Student: How can a nanobody grip a site where a helix, strands and loops mix charged and greasy side chains? Burying polar groups costs them their water, so they need new partners. The target is a bacterial YcfA family protein.

Target sequence: MTVVTGKALARALEKRGWSLLRISGSHHIYGKAGSIVRLSIPIHGSKPLKQGLARHLLKLADIDQEDI

Starting nanobody: QVQLVETGGGLVQPGGSLRLSCTASGFTIIFGWMHWVRQAPGKGLEWLSSISSFGFYTSYADSVKGRFTISRDNAKNTLYLQMNSLQPDDTAVYFCARTQFRGLGYERLYWGQGTQVTVSS

Tutor: We can compare variants, numbering each chain sequentially rather than by an antibody scheme. Every structure and binding effect here is computed, not measured.

Student: Does I30L/S53N/F56Y hurt the nanobody's binding?

Tutor: No, it is predicted to help greatly, and this becomes the parent sequence. The start has no reliable pose. Now L30 in CDR1 and N53 in CDR2 rest against target L20, with N53 hydrogen-bonding to its backbone. Y56 lies on the target's helix at A10, R11 and E14. The changes come together, so none earns individual credit.

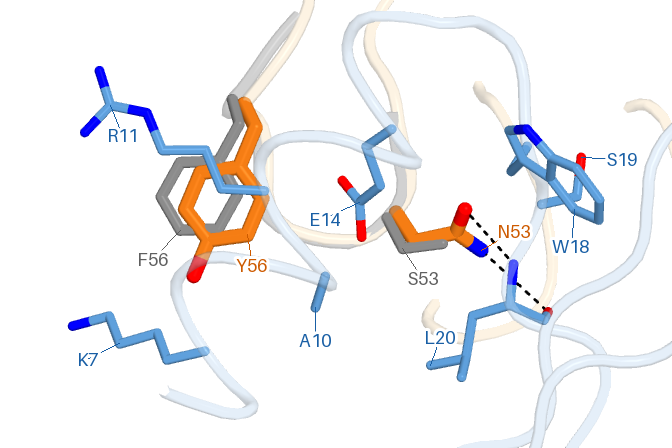
F56Y and S53N near target A10, R11, E14 and L20, with old side chains gray, new ones orange and target residues blue. Throughout, dashed lines are the polar contacts of just the one model drawn; the text goes by what most predictions agree on, which may be fewer bonds.

Student: How does G55N/E107Y change affinity for the target?

Tutor: It probably lowers it sharply, by the predictions, so the parent sequence stays. N55 only grazes target E14, as glycine does, while Y107 in CDR3 makes fuller contact with target A33. These contacts don't explain the loss.

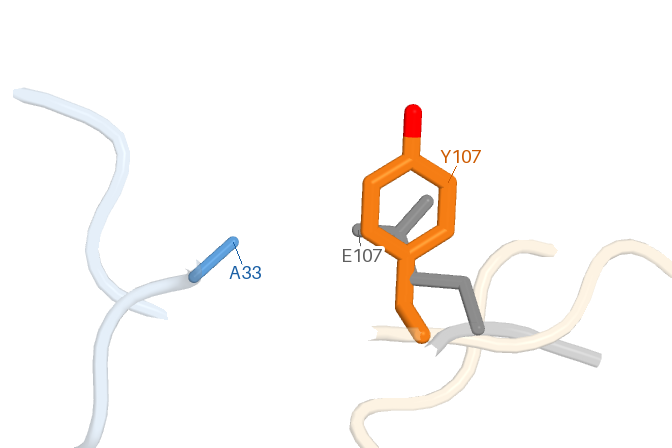
E107Y beside target A33.

Student: A basic question: what does F31L/N53S/G105N do to affinity?

Tutor: It greatly reduces predicted affinity. Leucine loses phenylalanine's contacts with target L21 and I23, serine loses the bond to target L20's backbone, and position 105 remains peripheral. Binder G32 and W33 gain bonds to target backbone, apparently too little to compensate.

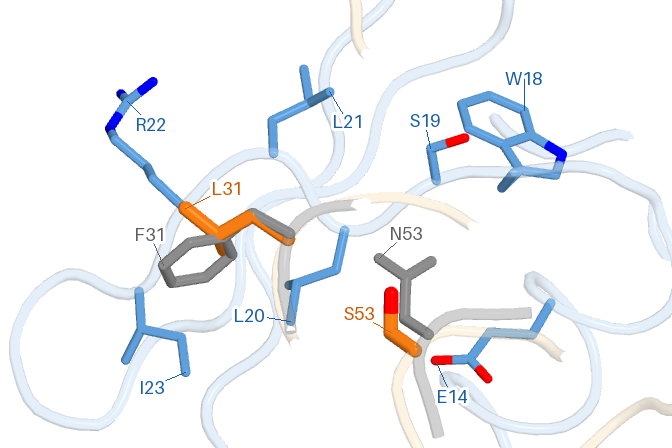
F31L and N53S near target E14 and L20 through I23.

Student: Does N53Y alone hurt binding?

Tutor: Yes, modelled binding suffers badly. Tyrosine keeps the bond to target L20 and adds contact with E14 and S19. But binder L30 leaves target L20, and binder F54 loses its backbone bond to E14, suggesting that the ring displaces its neighbours.

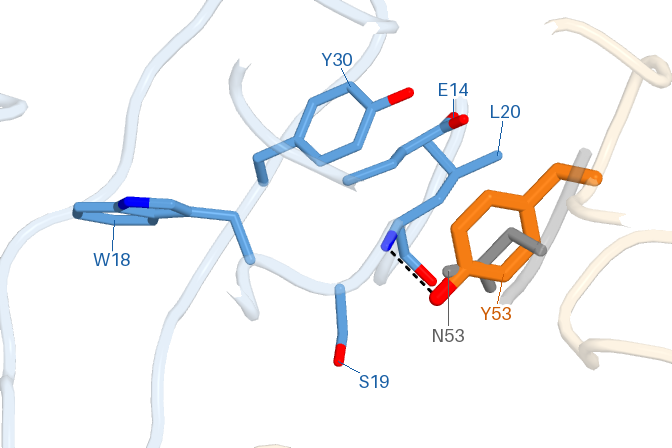
N53Y among target E14, S19 and L20.

Student: How does S52Q change affinity?

Tutor: It is expected to lower it steeply. Serine sits against target E14 and hydrogen-bonds to it; with glutamine, no dependable pose emerges. Glutamine can also donate hydrogen bonds, so its length may be the trouble.

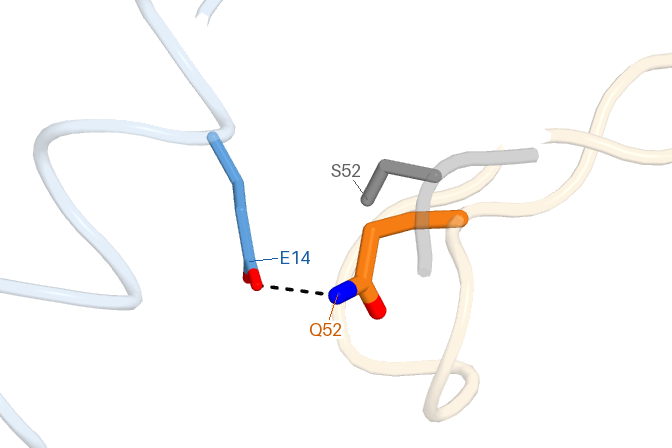
S52Q beside target E14.

Student: What does F31V do to affinity?

Tutor: It cuts computed affinity heavily and leaves the placement uncertain. Phenylalanine spans target L20, L21, R22 and I23. Valine is hydrophobic too, but presumably too short to cover that stretch of strand.

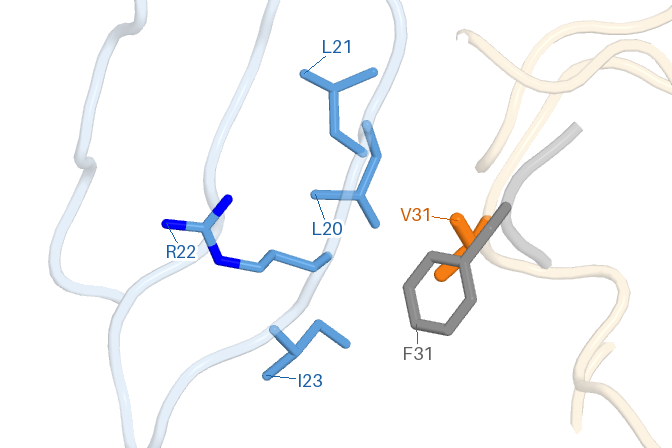
F31V by target L20, L21, R22 and I23.

Student: Does F31E/N53F/G105D hurt binding?

Tutor: Yes, severely in the prediction, with no convincing pose. The ring on the target strand becomes a charge, the asparagine bonded to target L20 becomes a ring, and a glycine skimming target A33 and G34 becomes acidic. Any of these could contribute.

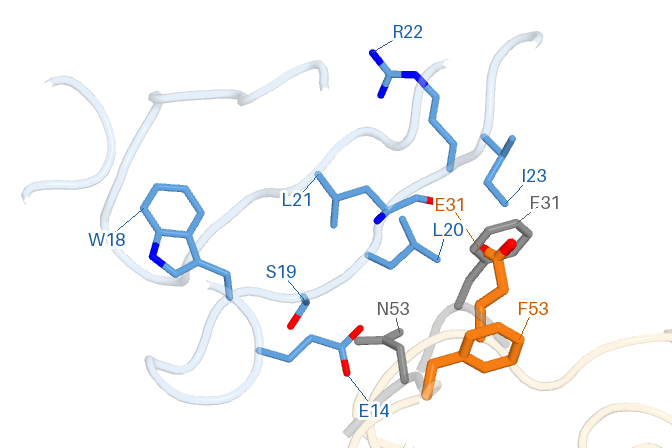
F31E and N53F laid onto the parent sequence's pose, near target E14 and L20 through I23.

Student: How does F101V change affinity?

Tutor: It is predicted to raise it, and V101 joins the parent sequence. Valine keeps contact with target L21, K32 and A33 while giving up G31 and R38. Binder W33 gains a bond to target W18's backbone, and both W33 and N53 now meet target S19. A smaller CDR3 residue may let the other loops settle closer.

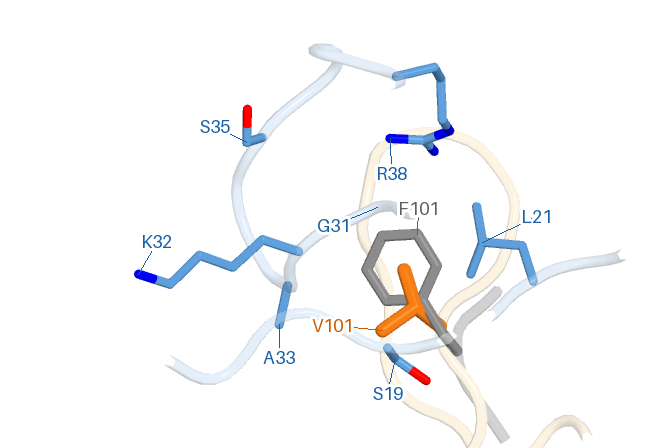
F101V among target L21, G31, K32, A33 and R38.

Student: With V101 in place, what does F31L/N53S/G105N do?

Tutor: It again reduces modelled affinity greatly. L31 misses target L21 and I23, and S53 lacks asparagine's bonds to target E14 and L20. G105's backbone bond to target G34, present in this parent sequence, goes too. New bonds from binder G32 and Q100 don't rescue the variant.

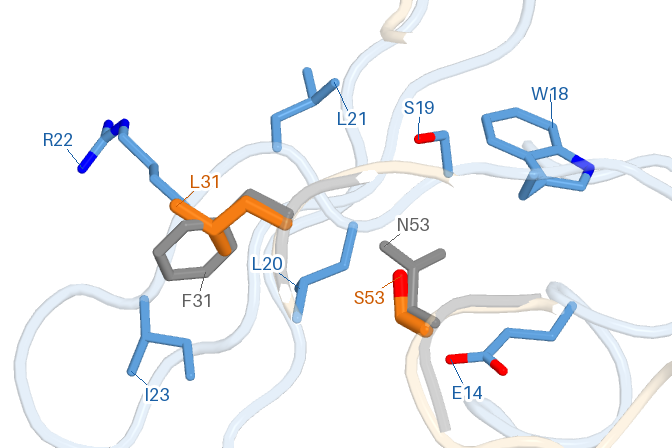
F31L and N53S near target E14, S19, L20, L21 and I23.

Student: Does Y57A/L109A hurt binding?

Tutor: No, predicted binding improves, and both changes are carried forward. Tyrosine leans on target K15, whereas A57 only brushes E14 and K15; position 109 has no lasting contact either way. Binder W33 gains a bond to target S19, V101 reaches S19 too, and the backbone bond to target G34 passes from binder G105 to L104. The benefit may be indirect, and this round can't separate the alanines.

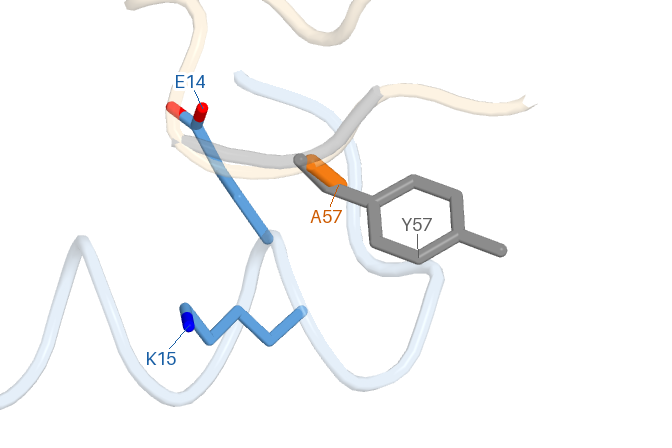
Y57A beside target E14 and K15.

Student: How does L30N/N53D change affinity?

Tutor: A large drop is predicted, with no trustworthy pose. Both original residues touch target L20. Asparagine at 30 makes that contact polar, while aspartate at 53 lacks an amide donor and may repel target E14.

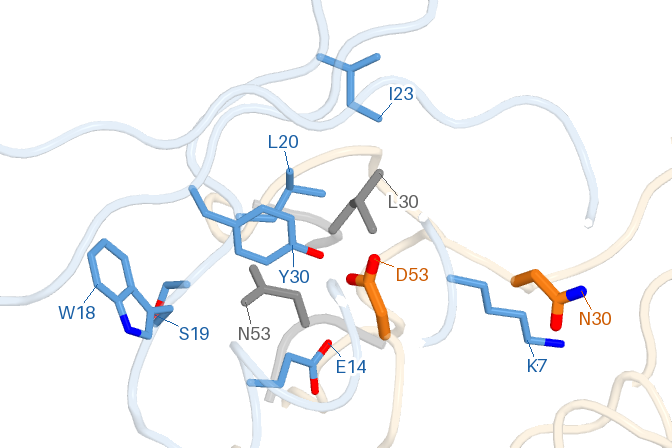
N53D and L30N near target E14, S19 and L20.

Student: What does W33E/S52K do to affinity?

Tutor: It reduces computed affinity drastically, and the pose moves. Tryptophan covers target G17 and S19 and bonds to W18 and S19; glutamate holds no stable contact. K52 bonds to target S19 in place of serine's partner, E14, so a nearby opposite charge doesn't guarantee a salt bridge.

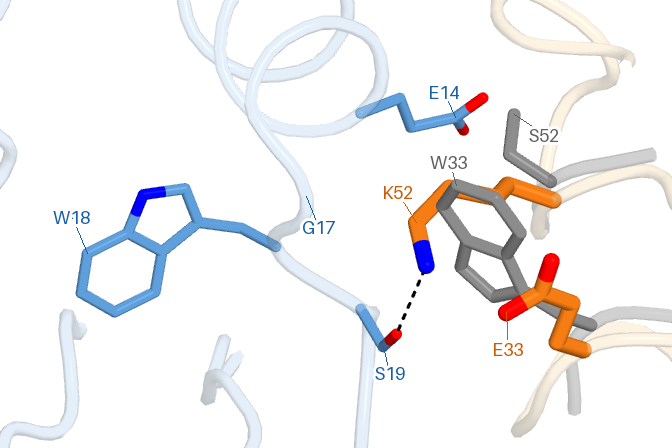
S52K and W33E near target E14, G17, W18 and S19.

Student: Does F54S/Y106L hurt binding?

Tutor: Yes, it is expected to hurt a great deal. S54 keeps the backbone bond to target E14 and also bonds through its side chain, but the ring's packing against target E14, L20 and H28 disappears. L106 loses tyrosine's contact with target A33. The added bond seems poor compensation.

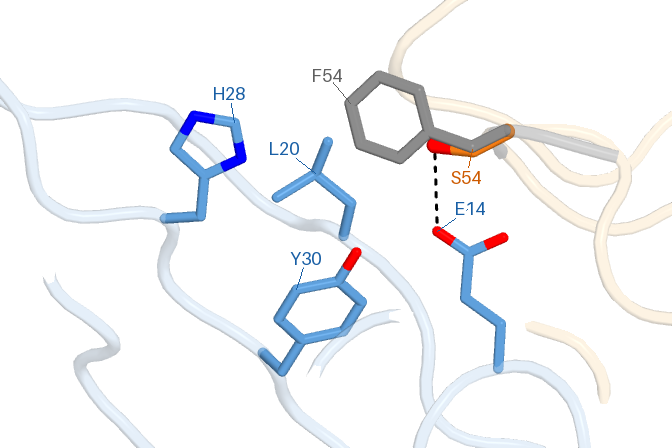
F54S among target E14, L20, H28 and Y30.

Student: How does F31E/N53K/G55R change affinity?

Tutor: Predicted affinity falls far, and no pose is convincing. Charges replace the ring along the target strand, the amide bonded to target L20, and the glycine near target E14. Any attraction to E14 apparently can't offset the disruption.

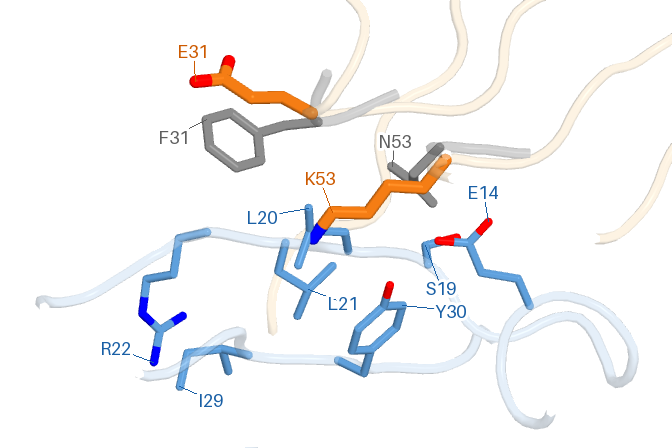
N53K and F31E laid onto the parent sequence's pose, near target E14, L20 and R22.

Student: What does N53S/Y56F/Y106S do to affinity?

Tutor: It reduces modelled affinity sharply. F56 retains tyrosine's contacts with target A10, R11 and E14. S53, however, loses the bonds to target E14 and L20, and S106 lets go of target A33, making those the likelier causes.

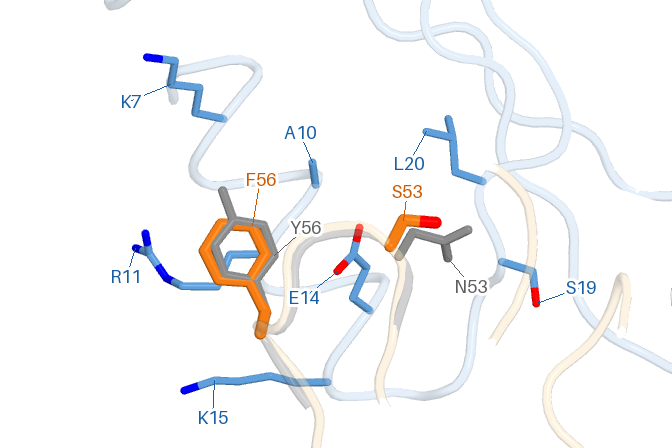
Y56F and N53S near target A10, R11, E14 and L20.

Student: Does N53S/F54L/A57Y hurt binding?

Tutor: Yes, predicted binding is much weaker. Here serine keeps the bond to target L20 but loses the one to E14 and the contact with S19. L54 no longer reaches target H28, and Y57 returns to target K15. The blame can't be apportioned.

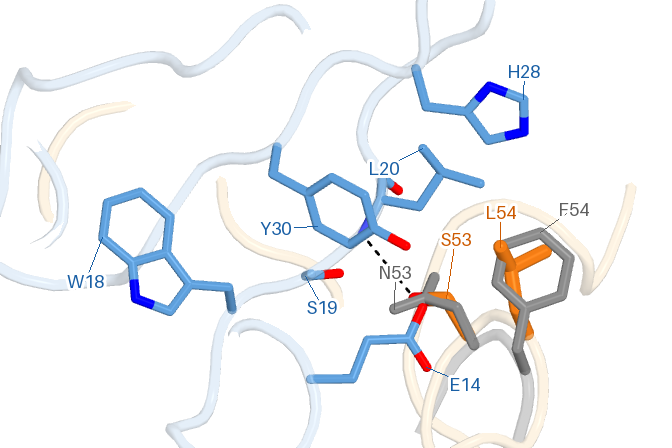
F54L and N53S near target E14, S19, L20 and H28.

Student: How does F31M/Y106L change affinity?

Tutor: It is expected to lower it, though less drastically. Methionine keeps target L20, R22 and I23 but misses L21, perhaps partly imitating the ring. L106 loses target A33, and CDR3's backbone bonds to target R38 and G34 disappear.

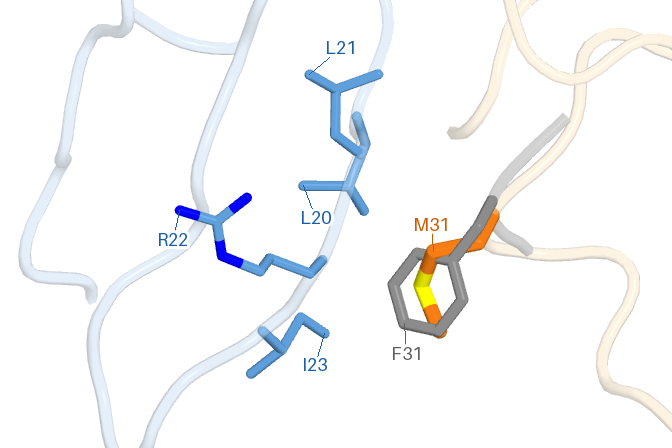
F31M by target L20, L21, R22 and I23.

Student: Which design comes out best overall?

Tutor: The one carrying I30L/S53N/F56Y/Y57A/F101V/L109A, with a confidently modelled interface and far better predicted binding than the start.

Its sequence: QVQLVETGGGLVQPGGSLRLSCTASGFTILFGWMHWVRQAPGKGLEWLSSISNFGYATSYADSVKGRFTISRDNAKNTLYLQMNSLQPDDTAVYFCARTQVRGLGYERAYWGQGTQVTVSS

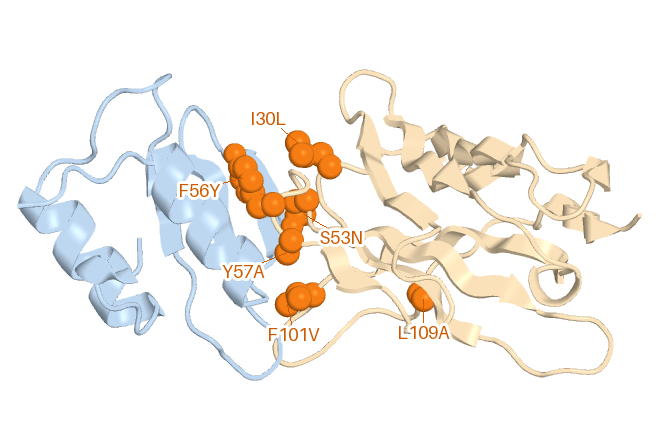
The whole final complex, target pale blue and binder pale orange, with side chains that differ from the start as orange spheres.

Student: So what does this target want from a binder?

Tutor: The predictions favor hydrophobic cover around target L20 and compact, neutral hydrogen-bonding partners near target E14. In CDR1, that means L30 on target L20, the broad F31 ring along the strand, and W33 bonding to target W18 and S19. In CDR2, small S52 bonds to E14, N53 links E14 with L20's backbone, F54 reaches target H28, and aromatic Y56 lies on the helix. In CDR3, valine is favored over phenylalanine at 101, the G103 and L104 backbones bond to target R38 and G34 respectively, and Y106 covers target A33. Alanines at binder 57 and 109 are favored as a pair.

Single changes argue against a short side chain at binder 31, a longer one at 52 and a bulky ring at 53. Combined changes suggest, less directly, avoiding charges at 31, 33, 52 and 53, serine at 53, and loss of the rings at 54 and 106.